# Substitutions in a minibinder against 2-C-methyl-D-erythritol 2,4-cyclodiphosphate synthase

A helical arginine, offering both a positive charge and a long stem to pack against, stood at the centre of this site on *Kosmotoga olearia* 2-C-methyl-D-erythritol 2,4-cyclodiphosphate synthase. All structures and binding changes described here were computed, not observed.

Target sequence: MYRVGIGFDAHPLEANKKGLYLGGVKVSEEYSSIGHSDGDALIHAIVDAILGATNAGNIGIWFPENEENRGRRSTEFLEIIRKKILAGKYEILNIDSVIIIDKVRMNPHIENIRLKLARILGISKGNINVKPKSGNTLYGNSVSVYAVCMLKKVGT

Starting binder, 90 residues: MEKLYEVLISDPEGNSKVKNINRKELKKLIAKLEKLAEGIKGNKLDFYLKPSITPDGDIVVDFEPPKSEEARIESYELTKKLIKELKALL

The two are predicted to dock like this:
């Protein structure tokens, strides 16, 4: 049995030295996303897609914006979702994604991102695609991410 | 032609770099991981590792901030597991 999920996340960017993280990789020293956690919109969109594909709610239910979750790395959220929802139940067939961002040259980071996500999820990097796009100034100082995943139920 | 191993190495700040390493460099990586494992066991580091080999055979050495005694123990066990797997490649 095959299931598809979609996720979305977006954050305003601000100029500072905190760093911008996408897929658990620091992609900028000059900008950060504004948010409660580390603001990793790629990981957030992927978590949201997995939750959608498994009918397990949304990221806000699993990881509410409270003091316990303030400043936590989103890679931890993805590991929790892998262990609690995917392990023994679903196989990830692929993940595809679009990152809309004007302020950062993404191409030097794509392979690093694919390898790090492959480690966290325990899948081949050949099943993970990350497609940066310019917003052509339409989206302002922000990062927006769409993610799609396809899952296969284990044993079926 | 000498076999190369693809390695992603992160630092504690999240900077990441992919390198292809040879057998001599793999031995050096193993030695570094052994020292890091001792530091994790002794609770002497400001960061923990989440290392593994991916299904493609790529080596990932990832860093995470410490968050609990349970996380420290898991990090130590994962690091020992990776060391054992890397030695088997030699």
């Amino acid at each position: 049995m095959y299931r598809v999920g979609i996720g979305f996340d977006a954050h305003p960017l601000e100029a500072n030295k905190k760093g911008l993280y996408l897929g658990g990789v620091k992609v900028s020293e000059e900008y950060s996303s504004i948010g409660h956690s580390d603001g990793d919109a790629l990981i957030h969109a992927i978590v949201d897609a997995i939750l959608g594909a498994t009918n397990a709610g949304n990221i806000g239910i699993w990881f509410p914006e409270n003091e316990e979750n303030r400043g936590r790395r989103s890679t931890e959220f993805l590991e929790i979702i892998r262990k609690k929802i995917l392990a023994g139940k679903y196989e990830i067939l692929n993940i595809d994604s679009v990152i809309i961002i004007d302020k950062v040259r993404m191409n030097p980071h794509i392979e690093n991102i694919r390898l790090k996500l492959a480690r966290i999820l325990g899948i081949s990097k050949g099943n993970i695609n990350v497609k940066p796009k310019s917003g052509n100034t339409l989206y302002g100082n922000s990062v927006s991410v769409y993610a799609v995943c396809m899952l296969k139920k284990v044993g079926t | 032609m000498e076999k190369l191993y693809e390695v992603l190495i992160s630092d504690p700040e999240g900077n990441s770099k992919v390198k292809n390493i040879n057998r001599k460099e793999l031995k050096k990586l193993i030695a570094k991981l052994e020292k890091l494992a001792e530091g994790i066991k002794g609770n002497k580091l400001d960061f923990y590792l989440k290392p593994s080999i991916t299904p493609d055979g790529d080596i990932v050495v990832d860093f995470e901030p410490p968050k609990s005694e349970e996380a420290r123990i898991e990090s130590y066990e994962l690091t020992k597991k990776l060391i054992k797997e890397l030695k088997a490649l030699l």

The binder laid its strands across the target helix carrying that arginine, R119, along with N112, L115 and K116. Each mutant was made from, and compared with, the baseline, meaning the best design up to that point. All substitutions were in the binder.

## Mutant 1

The K67→R variant showed slightly better predicted binding and became the baseline. Both lysine and arginine at this loop position lay against target E76 and formed a salt bridge with it. Arginine's broader charged group may have suited this acidic patch, although the contacts were alike.

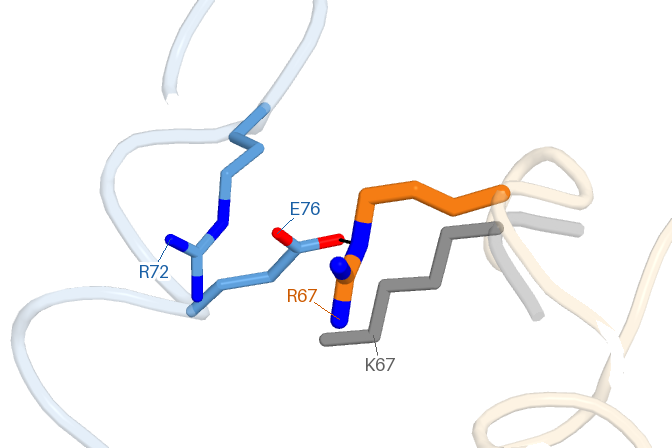
K67→R is shown near target R72 and E76, with the old side chain gray, the new one orange and target residues blue. Throughout, dashed lines are the polar contacts of just the one model drawn; the description keeps to bonds found in a majority of the models.

## Mutant 2

Together, L8→F and E13→D pushed predicted binding downward. On strand 1, phenylalanine touched target N112, L115 and K116, as leucine had. In the adjoining loop, aspartate lost glutamate's salt bridge to target K26. Either the bulkier ring or the shorter acid could have been responsible.

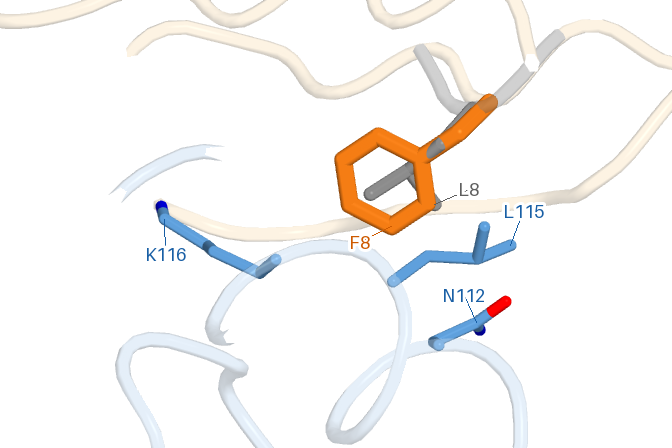
L8→F is shown with target N112, L115 and K116.

## Mutant 3

The variant with E13→M and K17→Q was dropped, being predicted to bind worse. Methionine made backbone hydrogen bonds to target Y21 and K26 but had no charge to pair with the lysine. Binder position 17 only grazed target N112 before and after, so the lost salt bridge seemed the likelier cause.

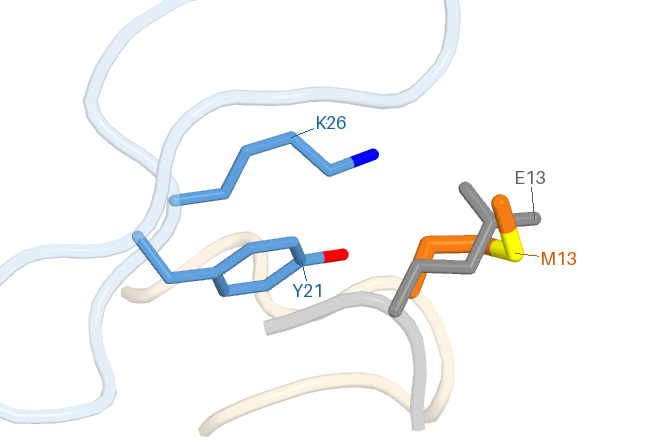
E13→M is shown with target Y21 and K26.

## Mutant 4

Modelling suggested that, upon S16→V, K17→V and G42→E, the binder lost a little affinity. On strand 2, V16 still rested against target V25 and N112, but the backbone hydrogen bond to N112 disappeared, perhaps because the branched side chain shifted the strand. Neither of the other new residues made lasting target contact.

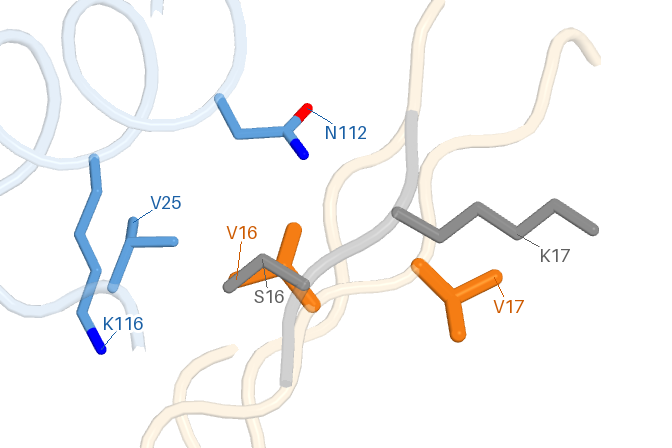
S16→V and K17→V are shown with target V25, N112 and K116.

## Mutant 5

If N22→D, K44→E and R67→K were made, the binder was expected to bind worse. The first two lay in loops outside the interface. Lysine kept the salt bridge to target E76 but lost the packing against it. The reversal may have contributed, as may the added negative charge.

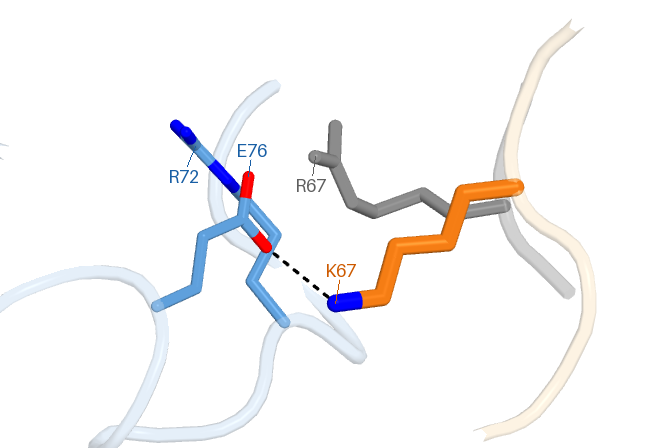
R67→K is shown with target R72 and E76.

## Mutant 6

The variant with L8→Q, G14→Y and D62→Q showed far poorer predicted binding. It could not be placed reliably, leaving only the old contacts as a guide. Binder L8 had covered the central target helix, G14 had paired backbones with target K26, and D62 had formed salt bridges with target K116 and R119. Disturbing any of these could have been costly.

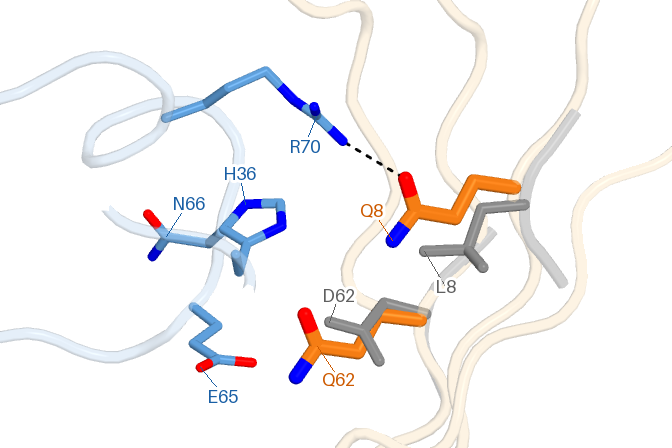
L8→Q and D62→Q are shown near target H36, E65, N66 and R70, with the old binder overlaid on the new pose.

## Mutant 7

In combination, S10→T, S16→A and K50→F pushed predicted binding sharply upward, and all three entered the baseline. Threonine gave up a hydrogen bond to target K116, while alanine preserved the contacts with target V25 and N112. Phenylalanine kept the backbone hydrogen bond to target R119, shedding both a salt bridge to target E79 and a likely repulsion from target K83.

Meanwhile, binder E64 exchanged its proximity to the like-charged target E79 for salt bridges with target R73 and K116 and a hydrogen bond to T75. This rearrangement plausibly helped, but no single substitution could be credited.

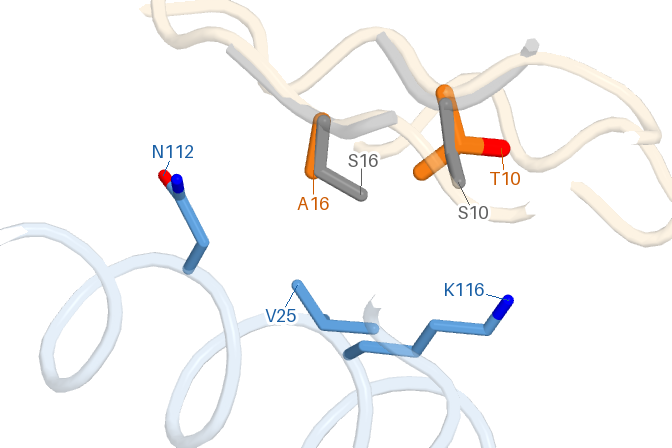
S16→A and S10→T are shown with target V25, N112 and K116.

## Mutant 8

The variant with L8→N, P55→W and V60→E was discarded, with far worse predicted binding. Its position on the target was uncertain. All three original residues had supplied nonpolar packing: L8 on the central helix, P55 on target G122 and I123, and V60 on target R119. Polar or oversized replacements probably fitted these surfaces poorly.

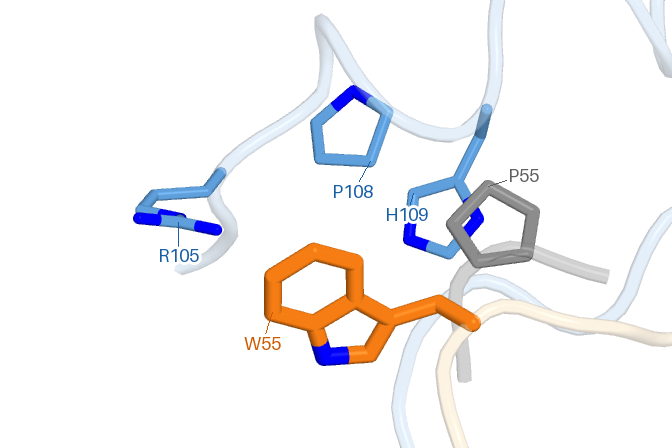
P55→W is shown near target R105, P108 and H109, with the old binder overlaid on the new pose.

## Mutant 9

Modelling suggested that, upon D58→Y and V60→Q, the binder lost much of its affinity. No dependable complex emerged. Both positions lay on strand 4, where the substitutions removed the acid paired with target K125 and the valine resting on target R119. Their effects could not be separated here.

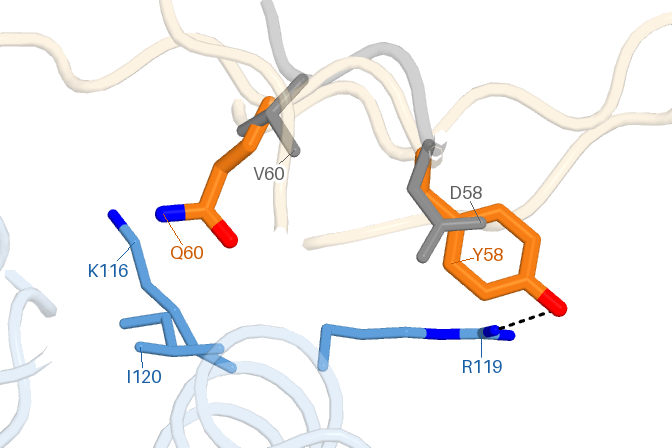
V60→Q and D58→Y are shown near target K116, R119 and I120, with the old binder overlaid on the new pose.

## Mutant 10

If V18→T was made, the binder was expected to bind about equally well, so the baseline stood. On strand 2, valine had only brushed target N112 and L115, whereas threonine formed a hydrogen bond to N112. Such a bond often gains little because it replaces bonds to water.

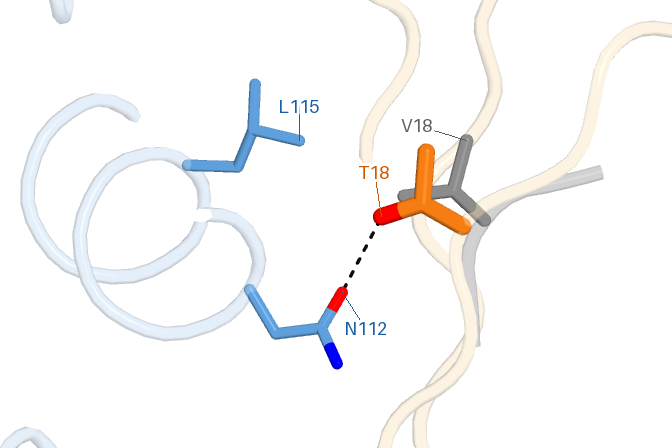
V18→T is shown with target N112 and L115.

## Mutant 11

The variant with L8→M and P65→Y showed far poorer predicted binding. Methionine retained leucine's packing partners, but tyrosine lost the loop proline's contact with target R73. Binder E64 also lost its salt bridge to that arginine, and binder A16 its backbone hydrogen bond to target N112. A disturbed loop was one plausible cause, though methionine could have contributed.

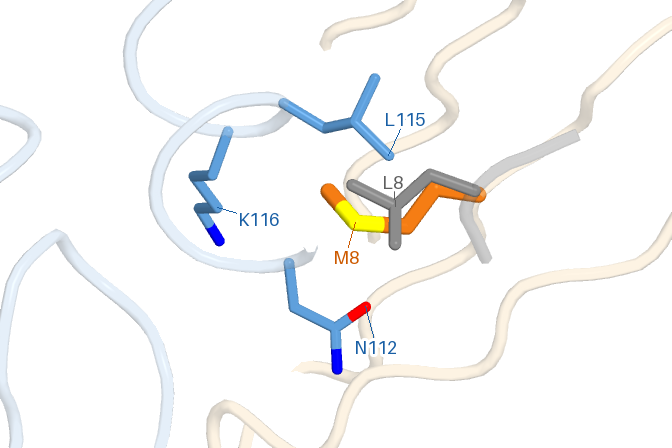
L8→M is shown with target N112, L115 and K116.

## Mutant 12

On its own, P55→L pushed predicted binding downward. Leucine still met target G122 and I123, but neighbouring binder T54 no longer lay against target A118. Proline's ring restricts the backbone, and it may have held this loop in a shape that seated its neighbour.

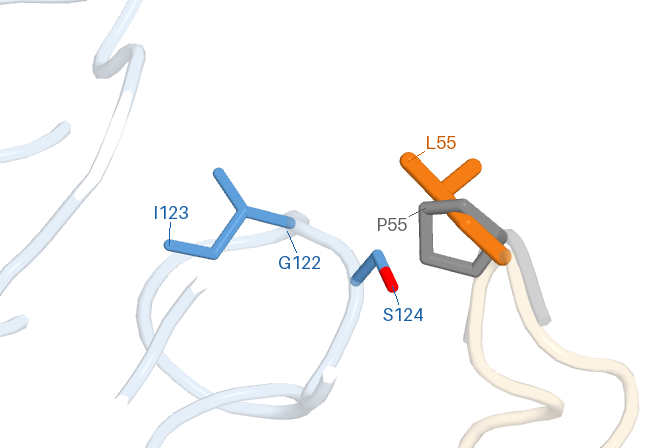
P55→L is shown with target G122, I123 and S124.

## Mutant 13

The variant with F50→K and S52→A was set aside for weaker predicted binding. Both new side chains packed against target R119. Lysine regained its salt bridge to target E79 but again approached the positive target K83. Binder E64 traded its bonds to target R73, T75 and K116 for a salt bridge to R119 close to E79, possibly a poor exchange.

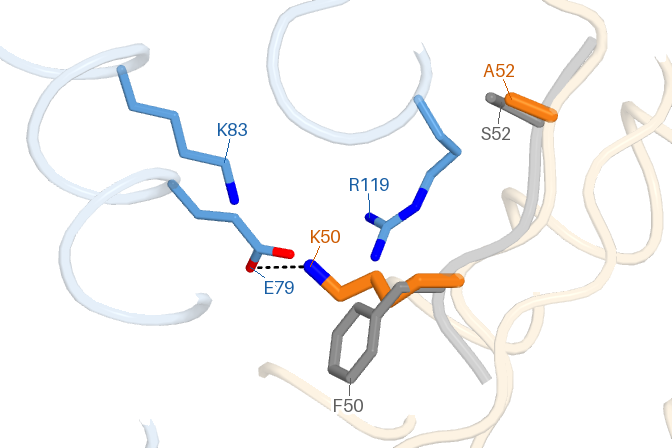
F50→K and S52→A are shown with target E79, K83 and R119.

## Mutant 14

Modelling suggested that, upon V60→E and E74→Q, the binder suffered a large loss of affinity. Its placement was unreliable. Glutamine removed the helix 2 charge that had paired with target K83, while glutamate put a charge where valine had packed against target R119. An acid beside an arginine was evidently no guarantee of a gain.

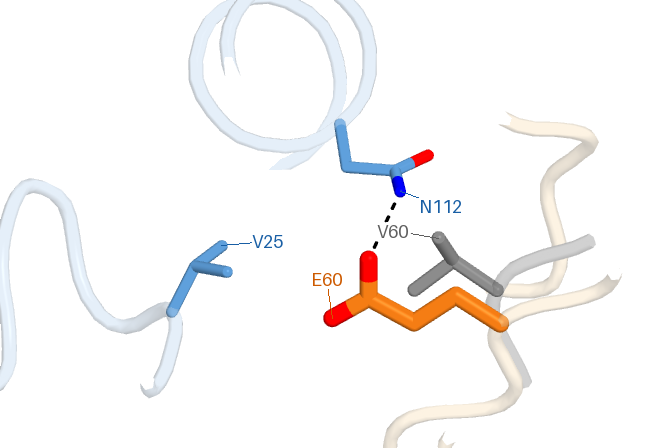
V60→E is shown near target V25 and N112, with the old binder overlaid on the new pose.

## Mutant 15

If V60→Q alone was made, the binder was expected to bind far worse. Again the complex was uncertain, but this time the substitution was isolated. Compact, nonpolar and suited to a strand, valine probably seated target R119 as a longer polar side chain could not. That inference also fitted mutants 8, 9 and 14.

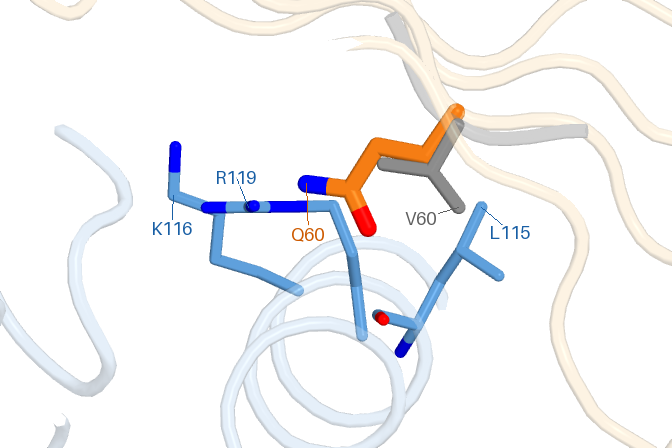
V60→Q is shown with target L115, K116 and R119.

## Mutant 16

The variant with L8→V, E13→S and P55→L showed far poorer predicted binding. Its new contacts could not be trusted. P55→L had already been unfavourable alone. Shortening binder L8 over the central target helix, or altering E13 beside target Y21, may have deepened the loss.

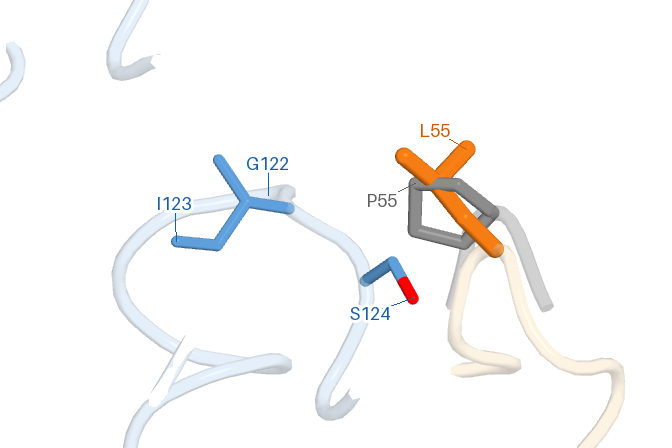
P55→L is shown with target G122, I123 and S124.

## Mutant 17

Together, S52→A and F63→A nudged predicted binding slightly upward, and both joined the baseline. On strand 3, A52 packed against target R119, which serine had scarcely reached, while A63 gave up a marginal contact with target K116. The added packing may have helped, though it was not tested alone. The result also pointed to F50→K as the likelier liability in mutant 13.

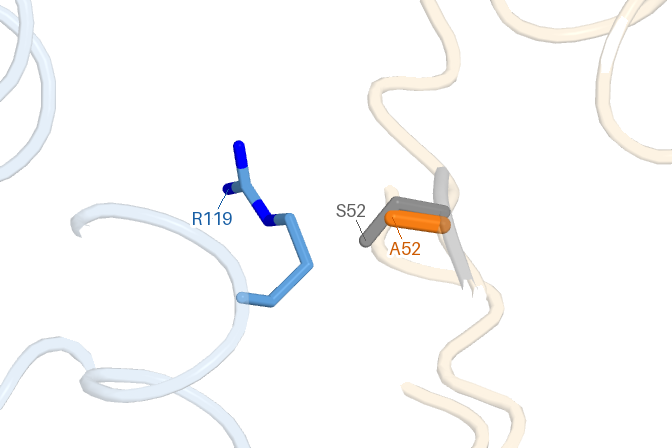
S52→A is shown with target R119.

## Mutant 18

The variant with E13→Y, T54→I and R67→K was rejected, being predicted to bind worse. Isoleucine extended the packing of strand 3 from target A118 to R119. However, tyrosine lost the salt bridge to target K26, and lysine lost the one arginine now made with target E79. These losses may have outweighed any benefit from packing.

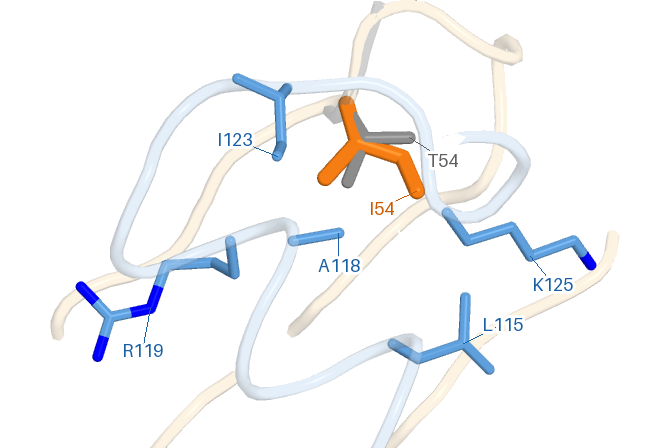
T54→I is shown with target L115, A118, R119, I123 and K125.

## Mutant 19

Modelling suggested that, upon E13→D and F50→K, the binder roughly retained its affinity, and the baseline stood. Aspartate lost the salt bridge to target K26, and binder E64 again lost its bonds to target R73, T75 and K116. In return, lysine paired with target E79, and binder E6 and V18 gained packing on target L115. These changes may have cancelled, suggesting that neither E13 nor F50 was indispensable.

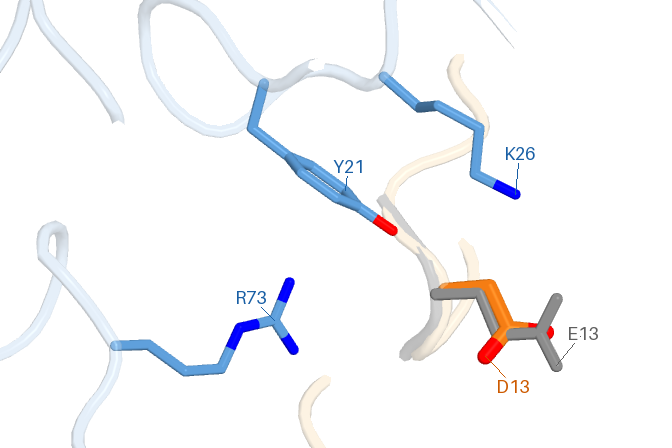
E13→D is shown with target Y21, K26 and R73.

## The resulting design

Mutant 17 was the best design overall, with far better predicted binding than the start and a confidently modelled interface. It carried S10→T, S16→A, K50→F, S52→A, F63→A and K67→R.

Final sequence: MEKLYEVLITDPEGNAKVKNINRKELKKLIAKLEKLAEGIKGNKLDFYLFPAITPDGDIVVDAEPPRSEEARIESYELTKKLIKELKALL

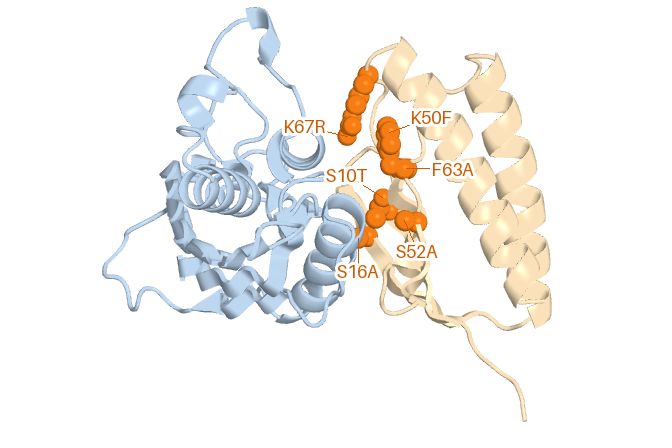
The final complex is shown with the target pale blue, the binder pale orange and side chains that differ from the start as orange spheres.

## What the target wanted from a binder

The predictions favoured compact nonpolar side chains over the central helix: binder V60 and A52 against target R119, binder L8 against target N112, L115 and K116, and binder A16 against target V25 and N112. Binder prolines 55 and 65 met the flanking target loops.

Complementary charges surrounded this core. Binder D62 paired with target K116 and R119, D58 with target K125, E64 with target R73 and K116, E13 with target K26, and E74 with target K83. Arginine was slightly preferred to lysine at binder position 67, and phenylalanine at position 50 appeared helpful in some contexts.

The predictions argued most clearly against a long polar residue at binder position 60 and against leucine in place of P55. Replacing binder L8 also fared poorly every time, though always alongside other substitutions.